# Antibody mutations at the interface with a dephospho-CoA kinase

The target is the GTP-dependent dephospho-CoA kinase of Pyrobaculum arsenaticum.

Target sequence: MTCYKLSRRRDLFAFPYPLTVWRDPPRSVEVVRDFVESYDIRHIYTVGDVVTRNFLEYGLAPTSVAVDEKTRRGIKVEGLGLYKRVIRVNNPPGYITEEAWAAVEEAVEGGVLIKVDGEEDMLSLAFIKLAPPRSVVAYGHYLGALVAIPVDWYRDSILRLFNYLEQCQQKA

Starting antibody Fv, numbered sequentially along each chain: VH: EVQLLESGGDLVQPGGSLRLSCAASGFKFRSYAMSWVRQAPGKGLEWVSAIHGSGGRTTYADSVKGRFTISRDNSQNTLYLQMNSLRVEDTAVYICAKDAFYFYGYFDYWGQGTLVTVSS VL: DIQMTQSPSSLSASVGDRVTITCRASQGIQSSLAWFQQKPGKAPKSLIYAASKLETKVPTQFSGSGSGTDFTLTISSLQPEDFATYYCQQYDDYPYTFGGGTKVEIK

The two are predicted to dock like this:
């Protein structure tokens, strides 16, 4: 997959796409769990340290996860050790690098912890593009909500955001 | 360390009932689906039932539907299998299996199993 | 129900042999396939998930391949501890189903 970087219309990347849950954890996680159970969702991907911590703590173990290396060494979240395949990638802010694409391609098959040097937030788009059917991709909204994208319903709509990205060379 | 310990297997007559338990430790129990898998003596593996982490959704193999009930107590980290109207063909070692994730279907940890024998 | 046809049902091999076990699904399951090892009187041990991903601490003589309907477990150089029964399992849809097993015996 080619490197991409955010070019314009940053507001569309911050839009609270369905499903957006305006509740504090654990209730935010409980809403997603009910959706997952009701619609037989088989794959759950979390992007971001806080979302990942909340899902693991409040009863919804993700299939694969992506976290930012900028936080303190090690998140105090039980269960991260159960992701026995760990992939480290460099991903500058606003980018989806080639190595980030490769990591997500492996991660959608399950059991992967992606450790991002840089920012992980754009990896949610890579997960949405590559995730199999019956998947949810979850990430935090900057206003404090939990966003959980069921790809069977919204993949094509969300992938229109690629129209606002440019192809790039990987940053060294 | 993940541990799964089954108990409750016994000798029972056809038409009888048993309740199996699986004590879980070493992981956030409520965050993972759980399954029962059985193995008849000298035979292969057969999936029996699964339950979501919340306990709200369950599924069953056709061979046990209506007779077996899977449940869990997340406060005690325990999985259960209530077996009613037992038949000779239910004779097997019953094994507790942890889903690798919330509801993925791949079992990364297995218990040792508990033997259920159904005979007159 | 997705039927899993595993072959052979048994084989005899010597230490150092290359062993190949196949599993075929009655419909496409993408890569939702696992391989398990079971020794007599013991619980199954997880070897491979997602058709080709090795579980932690699984020796490198084990490898898995395939997608869709046809899958293969390969033991590149059989070791003494590898004599066991091997099962494939699909997890694409309920009911989850296992292959009939392959017993690998010492020659």
């Amino acid at each position: 997959m080619t490197c991409y970087k955010l070019s314009r219309r940053r507001d569309l990347f911050a839009f609270p796409y369905p499903l957006t849950v305006w509740r504090d954890p654990p209730r935010s996680v409980e809403v997603v769990r009910d959706f997952v159970e009701s619609y037989d969702i088989r794959h759950i991907y979390t992007v971001g340290d806080v979302v990942t911590r909340n899902f693991l703590e409040y009863g919804l173990a993700p299939t694969s996860v992506a976290v930012d290396e900028k936080t303190r060494r090690g998140i105090k979240v039980e269960g991260l050790g159960l992701y026995k395949r760990v992939i480290r990638v460099n991903n500058p802010p606003g980018y989806i690098t080639e190595e980030a694409w490769a990591a997500v391609e492996e991660a959608v098959e399950g059991g992967v912890l992606i450790k991002v040097d840089g920012e992980e937030d754009m990896l949610s788009l890579a997960f949405i593009k590559l995730a199999p059917p019956r998947s949810v991709v979850a990430y935090g909204h900057y206003l404090g909500a939990l966003v959980a994208i069921p790809v069977d319903w919204y993949r094509d709509s969300i992938l229109r955001l690629f129209n606002y990205l440019e192809q790039c060379q990987q940053k060294a | 360390e993940v541990q799964l310990l089954e108990s409750g297997g016994d000798l029972v007559q056809p038409g009888g009932s048993l309740r199996l338990s699986c004590a879980a430790s070493g992981f956030k129990f409520r965050s993972y689906a759980m399954s029962w898998v059985r193995q008849a003596p000298g035979k292969g593996l057969e999936w029996v039932s699964a339950i979501h982490g919340s306990g709200g959704r369950t599924t069953y193999a056709d061979s046990v539907k209506g007779r077996f009930t899977i449940s869990r107590d997340n406060s005690q980290n325990t999985l259960y299998l209530q077996m009613n109207s037992l038949r000779v063909e239910d004779t097997a070692v019953y094994i507790c299996a942890k889903d690798a994730f919330y509801f993925y279907g791949y079992f990364d940890y297995w218990g040792q199993g508990t033997l259920v024998t159904v005979s007159s | 129900d997705i039927q899993m046809t595993q072959s052979p049902s048994s084989l005899s091999a010597s230490v150092g042999d290359r062993v190949t076990i196949t599993c075929r699904a009655s419909q496409g399951i993408q890569s939702s396939l696992a391989w398990f090892q079971q020794k007599p009187g013991k619980a199954p041990k997880s070897l491979i998930y997602a058709a080709s991903k090795l579980e932690t601490k699984v020796p490198t003589q084990f490898s898995g391949s395939g997608s869709g309907t046809d899958f293969t477990l390969t033991i590149s150089s059989l070791q003494p501890e590898d004599f066991a029964t091997y099962y494939c399992q699909q997890y694409d849809d309920y009911p989850y189903t296992f292959g009939g097993g392959t017993k690998v015996e010492i020659k």

Every structure and outcome here is a computed prediction, not a laboratory measurement.

## Heavy-chain loops facing target Glu37 and Ala61

The first mutant changes heavy histidine 52, which rests against target Glu37, to arginine. Predicted affinity stays level with the starting design. Arginine keeps that contact and forms a salt bridge with target Asp40, but heavy Tyr102 loses its packing against target Val36 and Glu37, which may cancel the gain. Histidine stays.

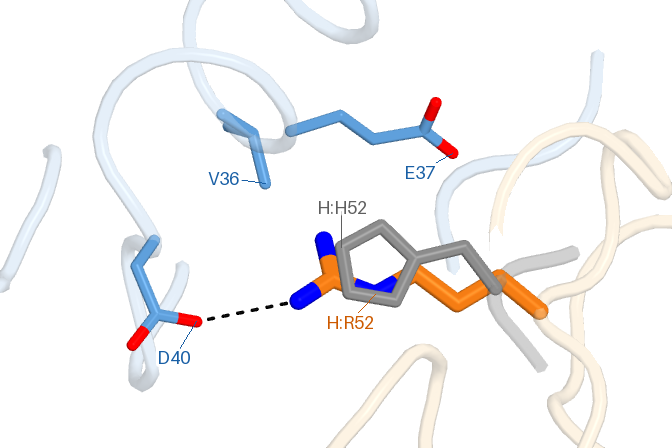
Heavy histidine 52 (gray) to arginine (orange), with target Val36, Glu37 and Asp40 in blue. Only one of the repeated predictions is pictured each time, with dashes for its possible hydrogen bonds; the text follows the consensus of the predictions, so the two can differ.

Next is heavy serine 31 to phenylalanine. Serine hydrogen-bonds to the backbone of target Leu56 and Gly59, and its own backbone pairs with that of target Ala61. The mutant is modelled as an equivalent binder and is set aside. The ring lies against target Gly59, Ala61 and Leu82, so nonpolar contact perhaps makes up for the lost hydrogen bonds.

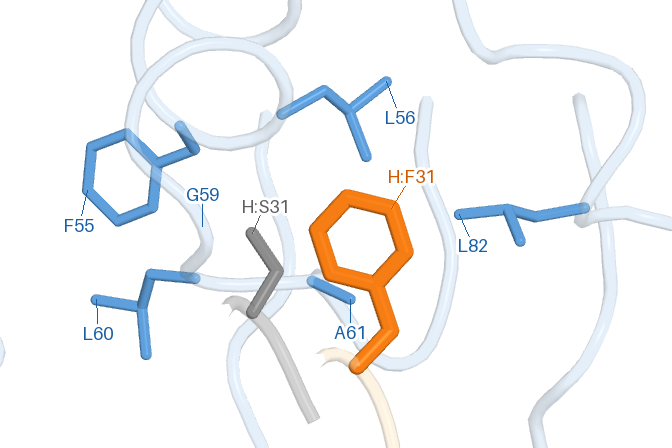
Heavy serine 31 to phenylalanine, near target Leu56, Gly59, Ala61 and Leu82.

Heavy histidine 52 to asparagine again replaces the ring lying on target Glu37. The computed effect on binding is probably unfavorable, so histidine remains. Asparagine hydrogen-bonds to Glu37, but heavy Tyr102 and Phe103 lose packing against target Glu37 and Arg42 respectively, which may outweigh the new bond.

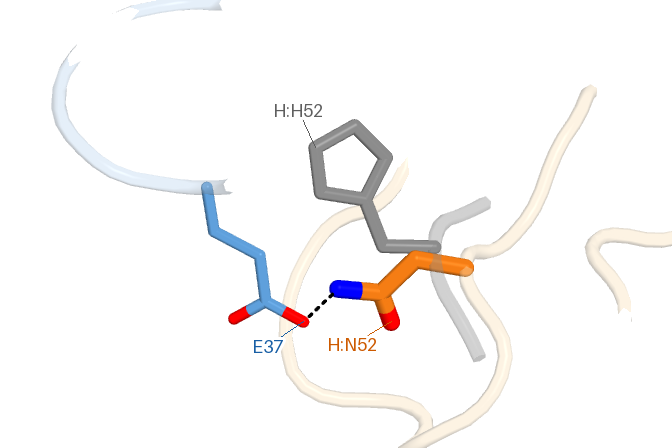
Heavy histidine 52 to asparagine, beside target Glu37.

Heavy histidine 52 to serine exchanges the same ring for a hydroxyl. The mutation is predicted to help binding, and this mutant becomes the best design so far. Serine hydrogen-bonds to target Glu37. Since asparagine does too, and bulky arginine is tolerated, neither the bond nor size alone explains the gain. A short hydroxyl may simply meet the carboxylate with better geometry.

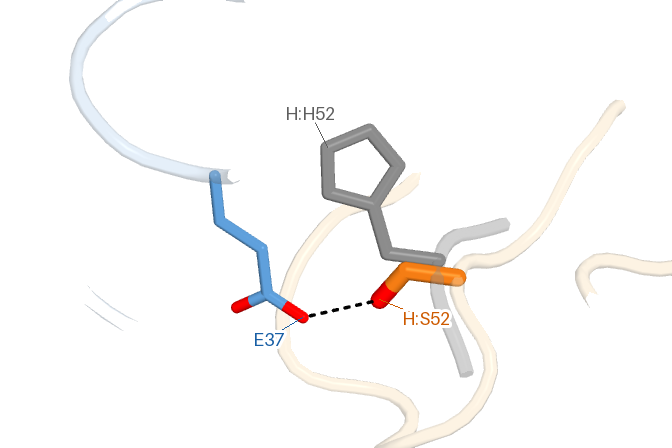
Heavy histidine 52 to serine, beside target Glu37.

## Both chains around target His43 and Glu109

Heavy serine 52 to asparagine is now paired with light serine 32 to phenylalanine. The heavy serine bonds to target Glu37, while the light one has no consistent partner. The prediction is a loss of affinity against the best design so far, and both mutations are dropped. Asparagine keeps the Glu37 bond and phenylalanine meets target His43. The earlier asparagine mutant casts suspicion on heavy position 52, though either change could contribute.

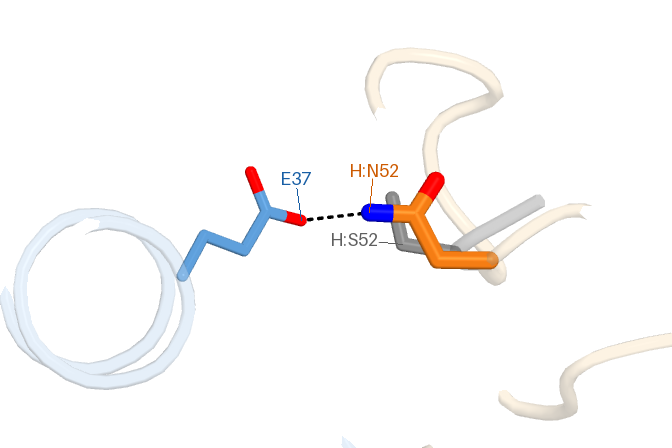
Heavy serine 52 to asparagine, beside target Glu37.

Another mutant combines light serine 32 to tyrosine with light tyrosine 49 to glutamate. Of the old residues, only framework Tyr49 engages the target, bonding to its Gly110 backbone. Modelled affinity holds level, and neither change is kept. Light Tyr32 touches target Arg42 and hydrogen-bonds to His43, while light Glu49 forms a salt bridge with target Arg85. Heavy Ser52 and Ser54 lose their bonds to target Glu37, possibly offsetting these additions.

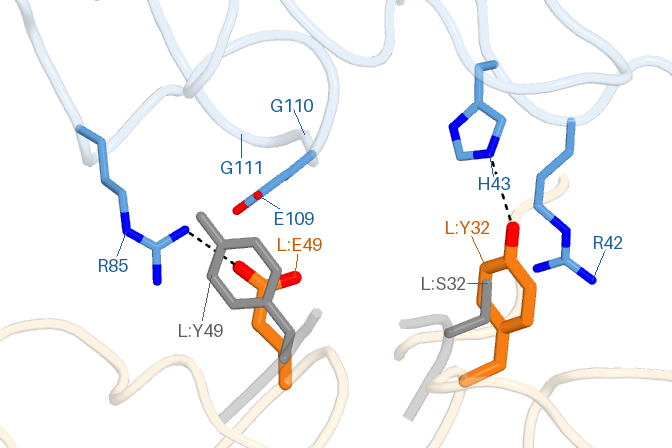
Light serine 32 to tyrosine and tyrosine 49 to glutamate, near target Arg42, His43, Arg85 and Gly110.

Heavy phenylalanine 101 to alanine comes with light lysine 53 to histidine. The phenylalanine contacts target Pro62, Thr63, Tyr83, Gly110 and Gly111. The lysine forms salt bridges with target Glu106 and Glu109 but lies against positively charged Arg85. The pair yields a better predicted binder and is carried forward.

Alanine only grazes target Ala61 through Thr63, histidine hydrogen-bonds to target Glu109, and the backbones of heavy Phe103 and light Tyr91 gain bonds to target Arg42. Removing the ring may let the loop settle, and a mostly neutral histidine may ease repulsion from Arg85, but the two contributions cannot be separated.

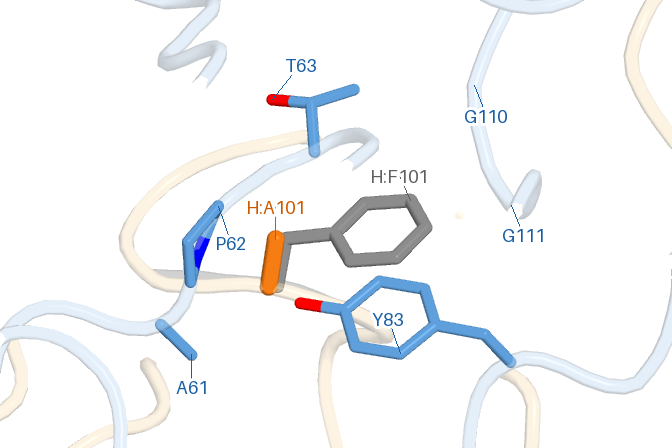
Heavy phenylalanine 101 to alanine, near target Pro62, Thr63, Tyr83 and Gly110.

## The periphery at heavy position 59

Heavy threonine 59 to tryptophan alters a residue with no lasting target contact. The expected effect on binding is null, and threonine stays. Tryptophan finds no stable partner on the target either, which fits that result.

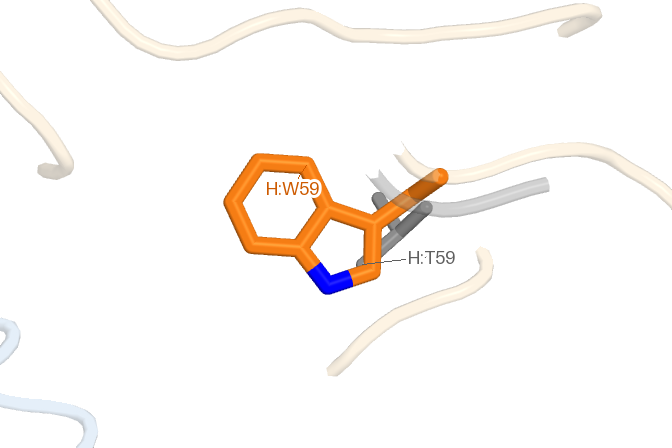
Heavy threonine 59 to tryptophan, with no target residue near enough to show.

Heavy threonine 59 to phenylalanine puts a different ring at this outlying site. It helps predicted binding slightly and joins the best design so far. Phenylalanine also makes no steady contact with the target, so the contacts do not explain the small gain.

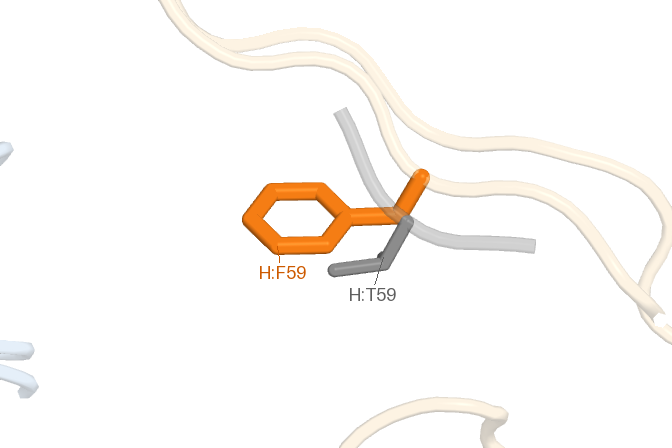
Heavy threonine 59 to phenylalanine, with no target residue near enough to show.

## The surfaces around target Glu37, Glu57 and Lys84

Heavy serine 31 to glutamate is combined with heavy serine 52 to lysine. These serines bond to the target's Leu56 and Gly59 backbone and to its Glu37, respectively. The prediction is a large loss of affinity, and both serines stay. Glutamate keeps the backbone pairing with target Ala61 but loses the hydroxyl's bonds. Lysine lies along Glu37 and bonds to the target Val36 backbone instead. Losing both short hydrogen-bond donors at once is a plausible cause, though neither mutation is tested alone.

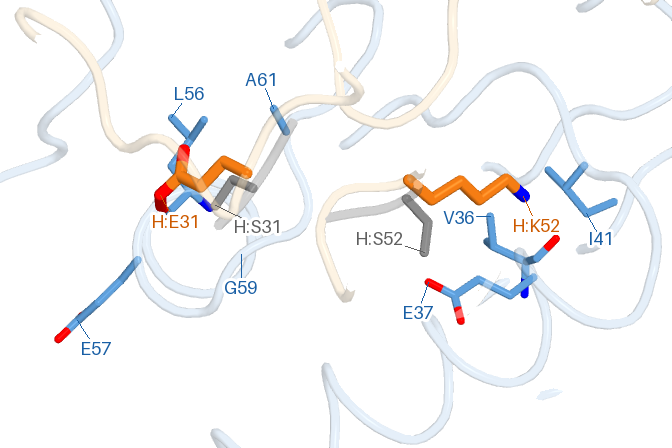
Heavy serine 31 to glutamate and serine 52 to lysine, near target Val36, Glu37, Leu56, Gly59 and Ala61.

Heavy alanine 100 to lysine accompanies light threonine 56 to glutamine. The alanine has no regular target contact, and the threonine leans on target Lys84. Computed affinity is unchanged, so neither is adopted. The new lysine just brushes target Gly111 and glutamine preserves the Lys84 contact, apparently adding little.

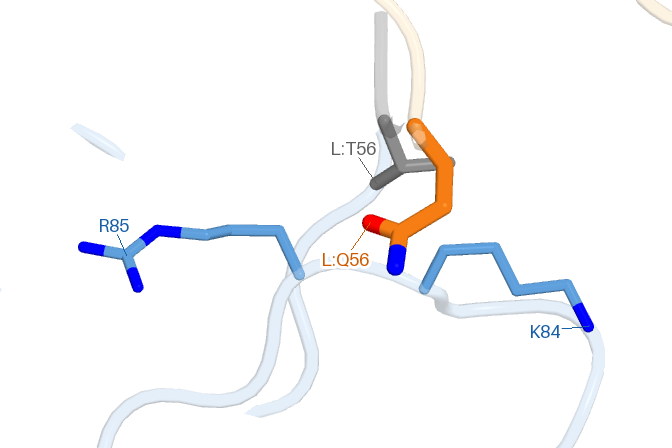
Light threonine 56 to glutamine, near target Lys84 and Arg85.

The next mutant joins heavy lysine 28 to histidine with heavy alanine 100 to tyrosine. The lysine forms a salt bridge with target Glu57, while the alanine is unengaged. The result is predicted to bind about as well as the best design so far and is set aside. Histidine touches Glu57 without the bridge. Tyrosine lies against target Tyr83 and bonds to the backbone of target Lys84 and Gly111, but heavy Tyr109 and light Tyr49 lose their hydrogen bonds nearby, suggesting an even trade.

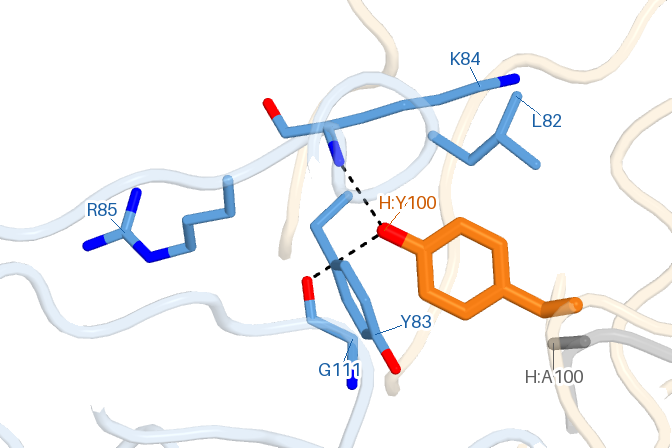
Heavy alanine 100 to tyrosine, near target Tyr83, Lys84 and Gly111.

Heavy arginine 30 to tryptophan is paired with light tyrosine 49 to glutamate. The arginine bonds to the target Glu57 backbone and touches Tyr58, and the light tyrosine bonds to the target Gly110 backbone. The pair is binding-neutral in the model and is not kept. Tryptophan retains the arginine's contacts and adds target Gly59, while glutamate bonds to the target Gly111 backbone. Each seems to fill much the same role as its predecessor.

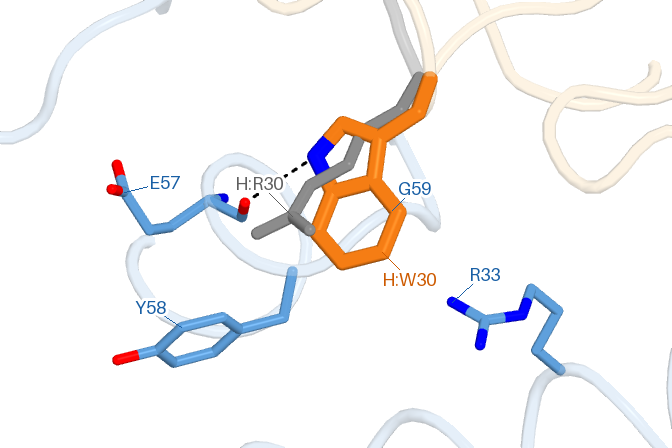
Heavy arginine 30 to tryptophan, near target Glu57, Tyr58 and Gly59.

Heavy serine 31 to tryptophan replaces the residue bonded to the backbone of target Leu56, Gly59 and Ala61. It is predicted to hinder binding severely, and serine stays. Tryptophan keeps a bond to Leu56 and reaches target Gly79, but the Gly59 and Ala61 bonds vanish, as does the salt bridge from heavy Lys28 to target Glu57. Phenylalanine sheds hydrogen bonds here without penalty in the starting design, so the likelier problem is that the larger indole displaces neighboring residues.

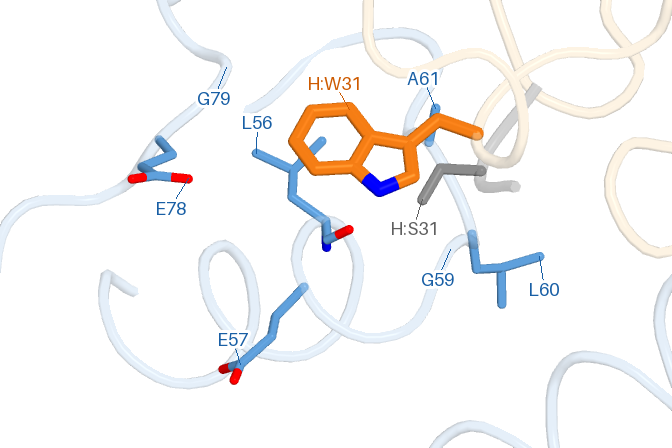
Heavy serine 31 to tryptophan, near target Leu56, Glu57, Gly59, Ala61 and Gly79.

## The whole interface

The best design overall carries heavy Ser52, Phe59 and Ala101 with light His53. Its interface is confidently modelled, and it is predicted to bind far better than the start.

Final sequence: VH: EVQLLESGGDLVQPGGSLRLSCAASGFKFRSYAMSWVRQAPGKGLEWVSAISGSGGRTFYADSVKGRFTISRDNSQNTLYLQMNSLRVEDTAVYICAKDAAYFYGYFDYWGQGTLVTVSS VL: DIQMTQSPSSLSASVGDRVTITCRASQGIQSSLAWFQQKPGKAPKSLIYAASHLETKVPTQFSGSGSGTDFTLTISSLQPEDFATYYCQQYDDYPYTFGGGTKVEIK

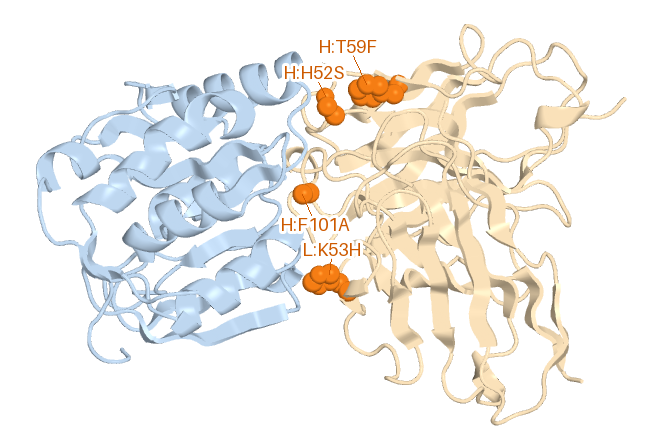
The final complex, with the target pale blue, the binder pale orange and the mutated side chains as orange spheres.

The predictions favor hydroxyls around target Glu37, supplied by heavy Ser52, Ser54 and Tyr102, and a serine at heavy 31 against the target backbone from Leu56 to Ala61. The aromatic run of heavy Tyr102, Phe103 and Tyr104 provides much of the packing, though no mutant tests it. Beside it, a small residue at heavy 101 is favored jointly with histidine at light 53, near target Arg85 and Glu109. Phenylalanine at heavy 59 adds a slight, unexplained benefit.

The predictions argue against tryptophan at heavy 31, against glutamate there combined with lysine at heavy 52, and probably against asparagine at heavy 52. Extra salt bridges or aromatic contacts elsewhere tend to come at the expense of existing contacts and leave expected affinity level.